# Design review: a minibinder against a Blattabacterium cuenoti protein

The target was the nucleotide modification associated domain-containing protein of Blattabacterium cuenoti.

Target sequence: MDLIFEKCKKLFLEKLEDYDLSWIFLKENSIIDQIFIKIFRIKNIKIKKSQSVIEEEIIDTYIDIINYIIILLIKLYVKKKQMEKVINHNNIINLYNKKVEVIKNCMKNNLYKKKFSSIEDLFKEISYLKNHKEIFFSYEKLKKVLLIILKGTLKLLENKK

Starting binder: SIENITKEEMEKDLKSFQKFILKVFKRYAKKYNFKDAPKAVKELKKIMKKVMKDFKKAKTKKERFKVVDQGKDKIYGHMQKVVPEIFAQKNQ

Structure prediction before any mutation:
């Protein structure tokens, strides 16, 4: 679990250096579409049978999904709280670290009990978000669904499925 | 369920979104001191006003979802045109 989040943070910091906070100017549905594309990529790779290079691509794709979800959770939180003044690198890194610690605690204590056994379960959940635009009007409901997907992604990656 | 969201809840969320996004955009305009910032802010406000007007005119939940979805596309589209220009000057 800690190695997964170390990879996530390394990549997050690299993207922050390269692209700044450009995700602030992306529609939430665009971020969801990227998560969907990444999940679909993993489905396709698994169909083709794995090689060691293909396994590294799957891991990297899961890391991307995790970071997109964390970034979206940060965006929603900052919007909900009207915290436009905290949108800078240092404060966003602190929010990222705080979100990661909350997520680690949730995973350790099994607070999110929905079971994911395969990539198909993630595909079902992300497809639900794409097809139910009403959810985007409720911070609490969108946050809950995103955390379900995040936990499922972490479980699949931890179990190398 | 989610399909039970009211017009009032949608309007509050839309207002909250517009308020937040306008503040973020103004902060970036100030941070990067770009030439067309006042014009870009004025145009964003015009888009936001039109979106709210269309939202209030919409007579069905389906129409209101469409107005908000398309309205957000216009708002984010405007900002994306300005934001990539800012990042193109990142070597300063």

All structures and binding effects described here came from computation, not from experiment.

## 1. F20V+Y28W+Q80T

In the starting binder, the first working design, F20 lay against target V78, K79, Q82, E84 and I87. Binder Y28 touched target F25, whose backbone hydrogen-bonded to binder Q80. The variant was predicted to impair binding severely and was dropped. V20 lost target K79 and Q82, and T80 lost the hydrogen bond. W28 reached target D20, L21 and S22, apparently too little compensation.

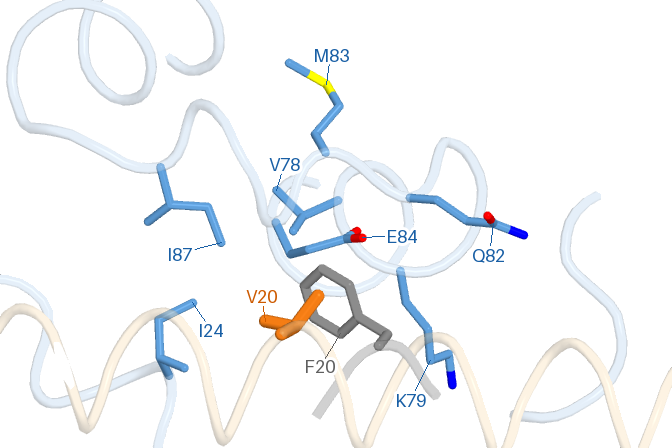
F20V, with the old side chain gray, the new one orange, and target residues including V78, E84 and I87 blue. The close-ups each come from a single predicted structure, whose polar contacts are dashed; the text follows the consensus of the predictions, so the two can differ.

## 2. I2L+T6S+E43K

I2, in the binder's opening loop, touched target E134, I135 and K141, while T6 and E43 had no lasting partners. Predicted binding was essentially unchanged, and the working design stayed. L2 kept only target E134, suggesting that the other contacts mattered little.

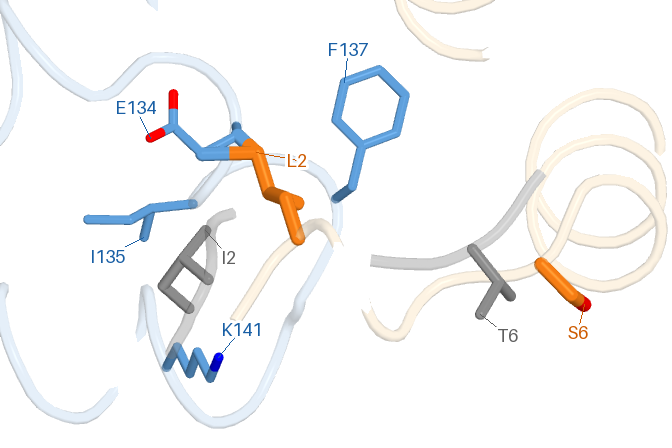
I2L+T6S, shown with target E134, I135 and K141.

## 3. I2V+E3L+D69F

Binder I2 and E3 lay by target E134, and D69 in helix 3 formed salt bridges with target K27 and K133. These edits were expected to hurt and were not kept. F69 rested on target K133 and F137, but a neutral ring cannot pair with lysine's charge, a likely source of the cost.

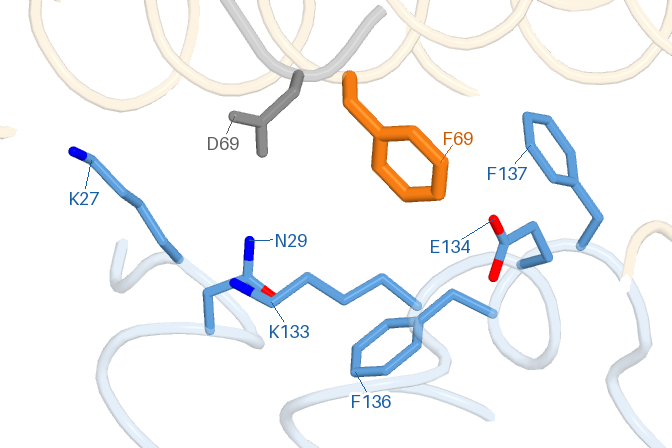
D69F, shown with target K27, K133 and F137.

## 4. I5V+S16I+Y28F

Binder I5 touched target F137. In helix 1, S16 hydrogen-bonded to target Q82 and Y28 leaned on target F25. This combination was predicted to improve binding and became the working design. V5 met target E134, I16 kept the backbone bond to Q82, and F28 touched target I87 as well as F25. Removing the ring's hydroxyl may have suited these nonpolar neighbours, though no edit was tested alone.

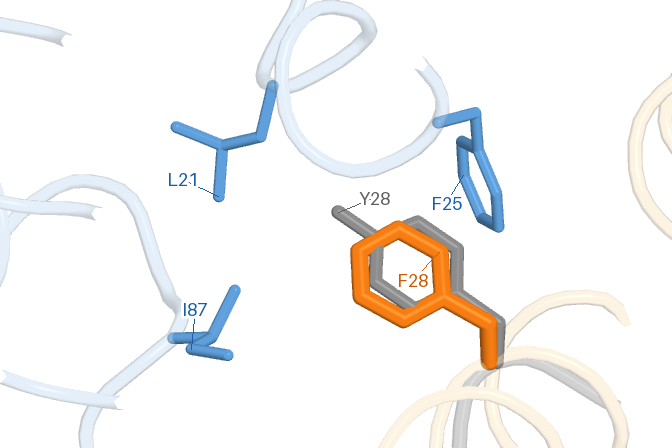
Y28F among target L21, F25 and I87.

## 5. I16V+F65R+D73E+Y76R

Binder I16 had a backbone bond to target Q82. In helix 3, F65 covered target E134 and F137, D73 paired with target K27, and Y76 spanned target F25 to K27. The edits were predicted to diminish binding sharply and were discarded. Both arginines found salt bridges, but binder F17 left target K79 and binder D69 lost its backbone bond to K27. The new charge pairs may not have repaid those losses.

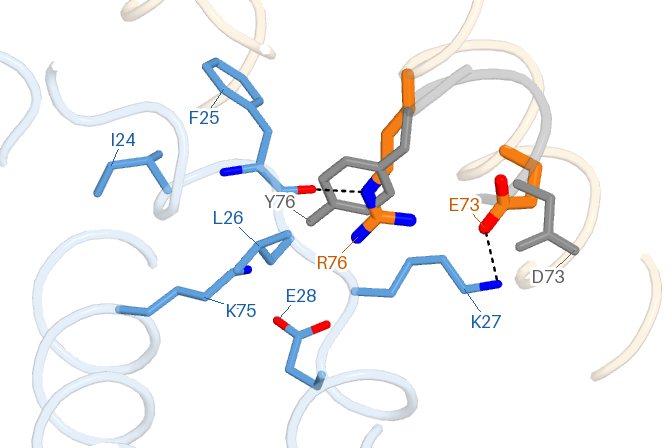
Y76R+D73E, shown with target F25, K27 and E28.

## 6. F20Y+K23R+D69E+D73A

Binder F20 and K23 both touched target E84, while D69 and D73 shared target K27. Expected to hurt badly, this variant was set aside. The binder shifted, and although R23 paired with target E84, neither E69 nor A73 held K27. Losing both acidic partners of that lysine was a plausible cause.

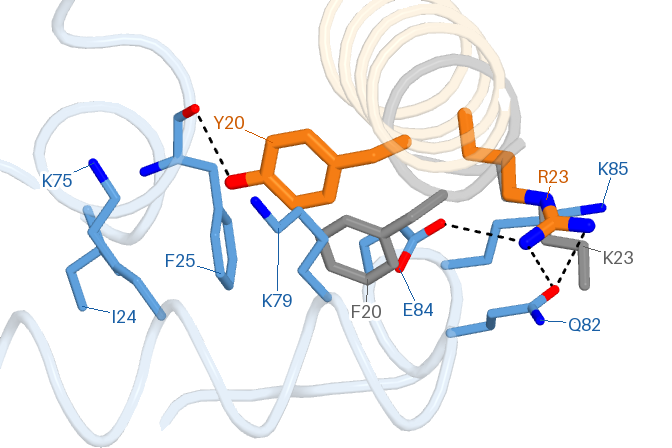
F20Y+K23R, shown with target F25, Q82 and E84.

## 7. S1H+K19A+K23M+D73E

Binder S1 grazed target K141, K19 and K23 rested on target Q82 and E84 respectively, and D73 paired with target K27. The set was predicted to impair binding greatly and was dropped. E73 kept the salt bridge and M23 added target I87, but binder F17 and F20 lost packing. A less settled helix 1 may have been responsible.

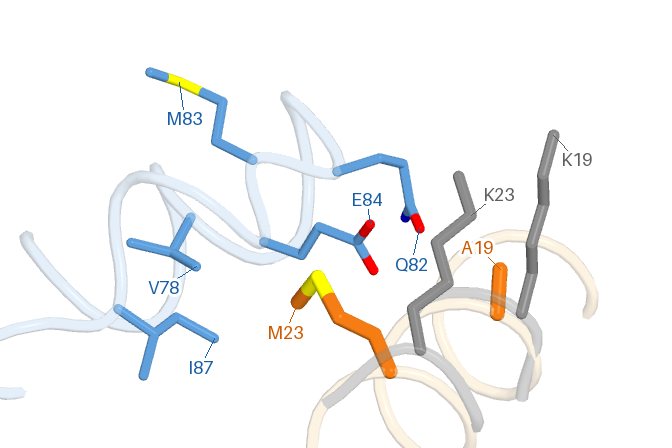
K23M+K19A, shown with target Q82, E84 and I87.

## 8. D13E+V24Y+R27N+K72W

Along helix 1, D13 touched target F137, V24 met target E84 and I87, and R27 bonded to the backbone of target K85. Binder K72 skimmed target K27. These edits were expected to hurt substantially and went no further. The binder moved, with E13 and N27 out of steady contact. Y24 and W72 found packing, but their bulk may have forced the move.

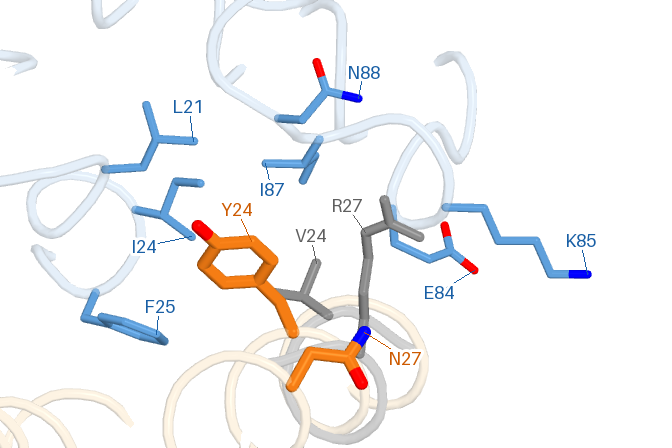
V24Y+R27N, shown with target I24, F25, K85 and I87.

## 9. E3N+V24L+Y76E

Binder E3 made only glancing contacts, V24 touched target E84 and I87, and Y76 covered target F25 to K27. The variant was predicted to diminish binding and was not adopted. E76 hydrogen-bonded to target K27 and S30, and L24 reached target I24 and F25. Helix 1 lost contacts with target Q82, which perhaps outweighed these gains.

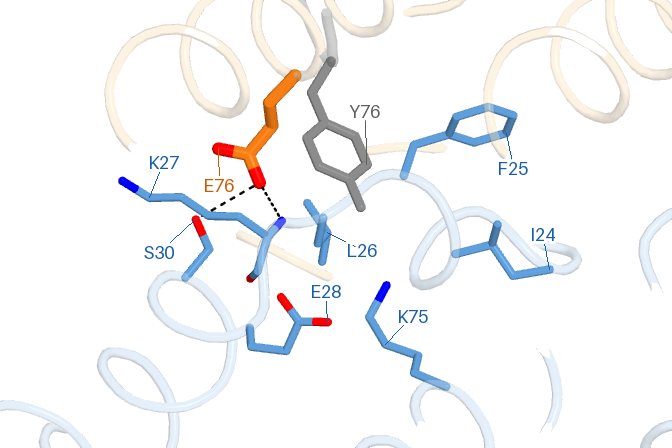
Y76E, shown with target L26, K27 and S30.

## 10. I2Q+M10W+Q89Y

Binder I2 brushed target K141, M10 sat on target F137, and Q89 in the tail touched target Y19. Together the edits were expected to hurt, so the working design stood. W10 stayed on F137 and Y89 reached target W23, L26 and Y68. Binder V5, D13 and I16 lost contacts, possibly the price of accommodating larger rings.

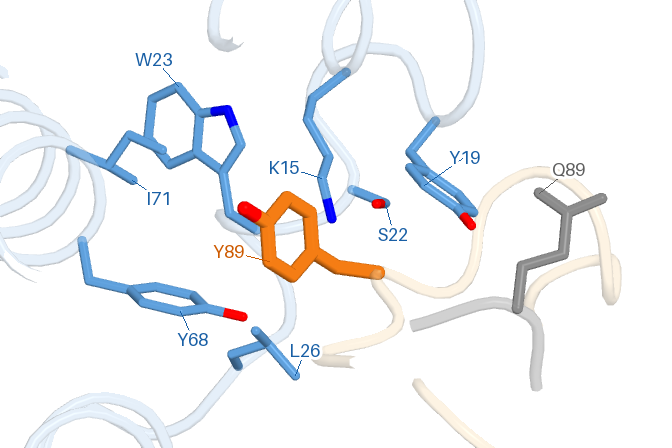
Q89Y with target W23, L26 and Y68, the old binder overlaid on the new pose.

## 11. Y32V+F87I+K90R

Binder Y32 and F87 lightly touched target D20 and F25 respectively, and K90 had no regular partner. This variant was predicted to impair binding and was dropped. V32 and I87 made no lasting contact, and binder F28 parted from target I87. Such small changes did not clearly explain the result.

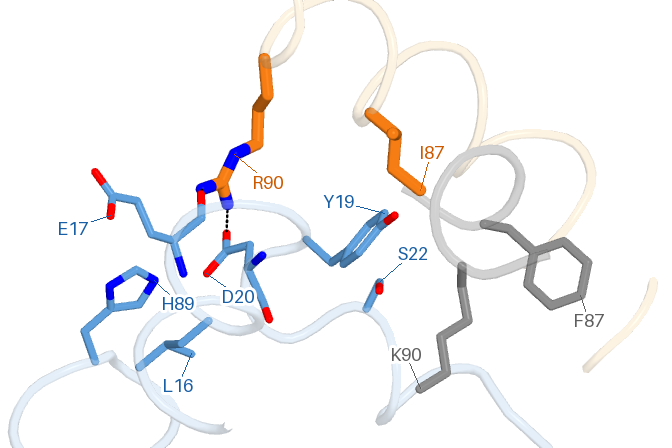
K90R+F87I with target Y19, D20 and S22, the old binder overlaid on the new pose.

## 12. I16F+K19E+K31Y+K90W

Binder I16 and K19 engaged target Q82, whereas K31 and K90 had no steady partners. The edits were predicted to diminish binding markedly and were discarded. F16 and W90 both packed extensively, but the binder shifted and its M10 and D13 left target F137. The new packing apparently came at the expense of the existing fit.

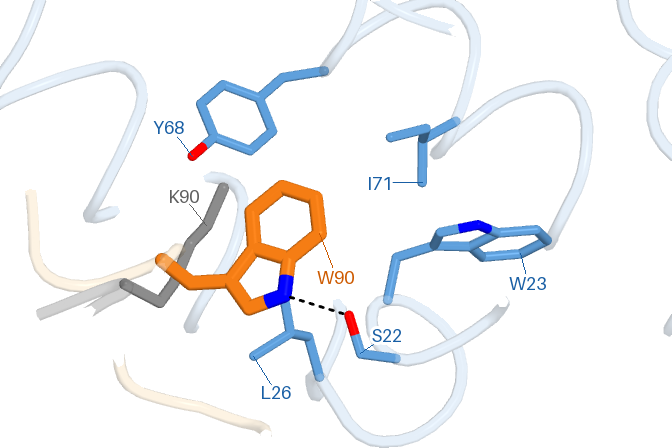
K90W with target W23, L26, Y68 and I71, the old binder overlaid on the new pose.

## 13. F20Y+F28A+Y76R+Q80V

Binder F20 occupied the target patch from V78 to I87, and F28, Y76 and Q80 all engaged target F25. The variant was expected to make little difference and was not carried forward. A28, R76 and V80 largely let go, while Y20 hydrogen-bonded to the backbone of target M83 and binder I21 picked up target F25. Gains and losses may have cancelled.

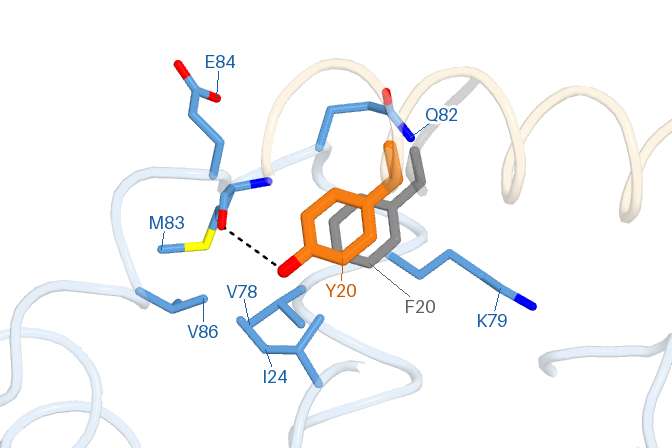
F20Y, shown with target V78, K79, Q82 and M83.

## 14. S1G+D13E+F65Y+K81A

Binder D13 and F65 both touched target F137, S1 grazed target K141, and K81 had no lasting contact. Predicted to boost binding, this variant became the working design. E13 and Y65 kept their predecessors' partners, while binder I16, F28 and Q89 gained target K79, L21 and L26 respectively. A subtle resettling may have helped, but no single edit could be credited.

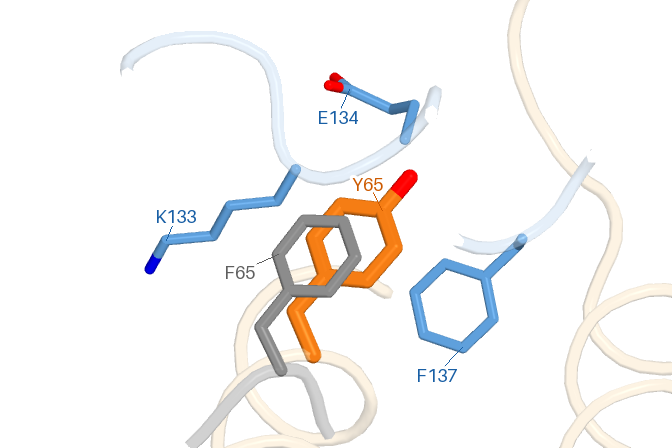
F65Y beside target K133, E134 and F137.

## 15. I2L+V24S+I86L+F87L

Binder I2 touched target E134, V24 touched target E84, and tail residues I86 and F87 together covered target Y19 to S22 and F25. The edits were expected to hurt and were not kept. The binder shifted, S24 met target F25, and both tail leucines largely disengaged. Leucine probably could not match the broad face of the phenylalanine.

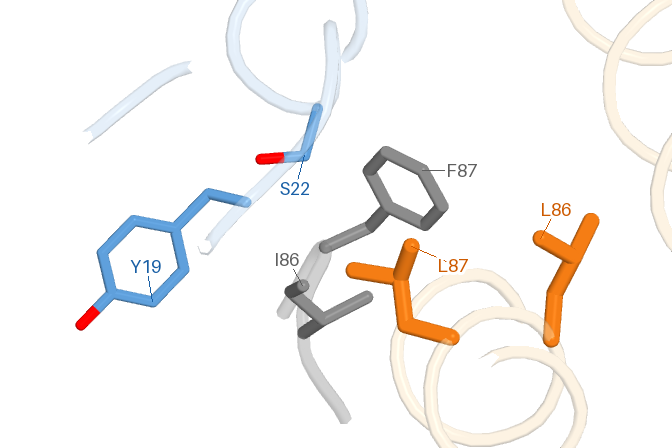
F87L+I86L with target Y19 and S22, the old binder overlaid on the new pose.

## 16. I2L+V24A+K90L

Binder I2, V24 and K90 rested on target E134, E84 and Y19 respectively. This set was predicted to impair binding, leaving the working design in place. A24 met target F25 and L90 moved to target L26, S30 and Q34. Binder F28 lost target L21 and I87, so poorer nonpolar packing was a possible cause.

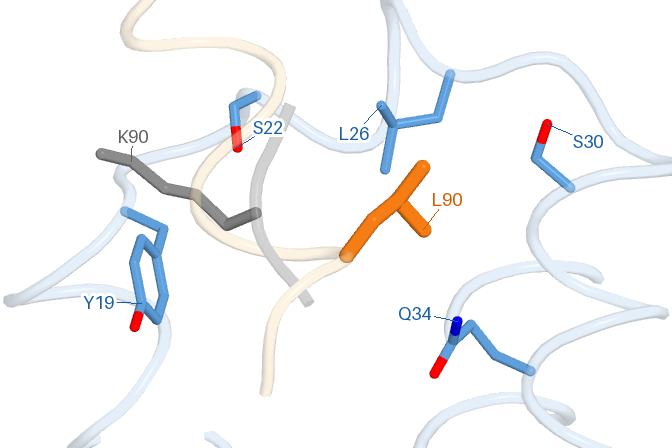
K90L, shown with target Y19, L26, S30 and Q34.

## 17. I2L+V24A+M79Q

Binder I2 and V24 touched target E134 and E84, and M79 in helix 3 lay on target F25. The variant was predicted to diminish binding steeply and was dropped. A24 and Q79 both touched F25, but binder F17, F20 and F28 lost packing. Variant 16 shared two edits and suffered less, hinting that a polar amide suited this ring less than methionine did.

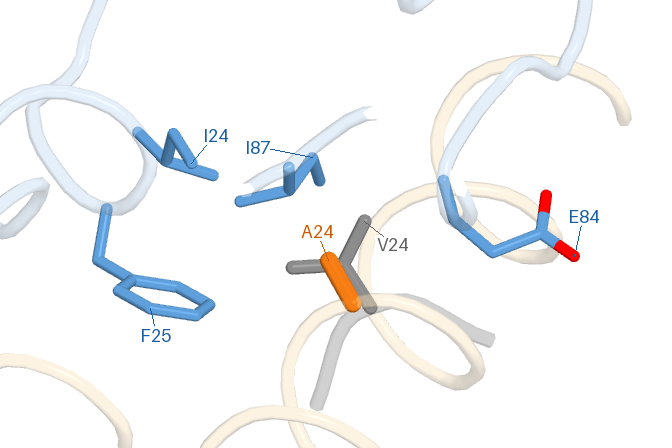
V24A, shown with target F25, E84 and I87.

## 18. I21K+F34H+V68F+Q89K

Binder I21 skimmed target I24, while F34, V68 and Q89 touched target F25, F137 and L26 respectively. These edits were expected to hurt greatly and were discarded. K21 sat near target K75, H34 lost F25, F68 kept F137, and K89 moved to target Y19. Repulsion between lysines and lost aromatic packing probably contributed.

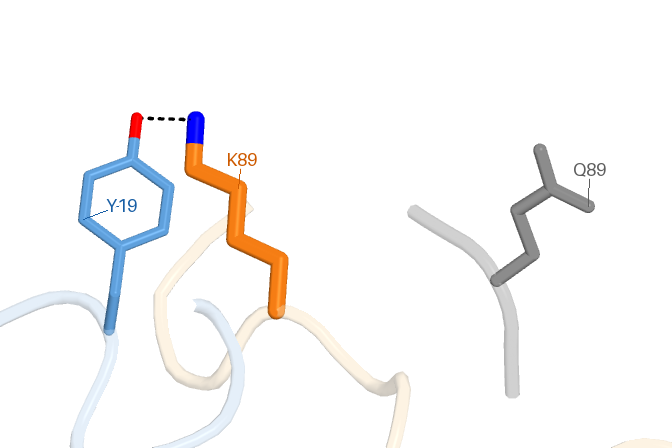
Q89K with target Y19, the old binder overlaid on the new pose.

## The final design

The best design was variant 14, which combined I5V+S16I+Y28F with S1G+D13E+F65Y+K81A. It was predicted to bind better than the start, with a confidently modelled interface.

Final binder: GIENVTKEEMEKELKIFQKFILKVFKRFAKKYNFKDAPKAVKELKKIMKKVMKDFKKAKTKKERYKVVDQGKDKIYGHMQAVVPEIFAQKNQ

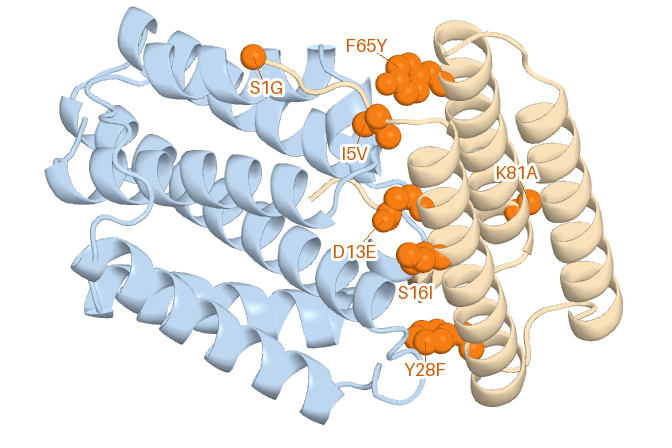
The final complex, with the target pale blue, the binder pale orange, and side chains that differ from the start as orange spheres.

## What this target wants

The predictions favor nonpolar cover for two target rings. Target F25 was surrounded by binder F28, F34, Y76, M79, V83 and F87, and target F137 by binder V5, M10, E13, Y65 and V68. They also favor an aromatic residue at binder position 20 against target V78, K79 and Q82, with binder F17 on K79, and aspartates at binder positions 69 and 73 to pair with target K27.

Valine appears the safest choice at binder position 24, since every variant with a larger or smaller residue there fared worse. The predictions argue against lysine near target K75, polar replacements for binder F34 or M79, loss of the ring at binder position 87, and bulky additions that gain contacts while loosening helix 1. Because edits always came in groups, each of these preferences remains an inference.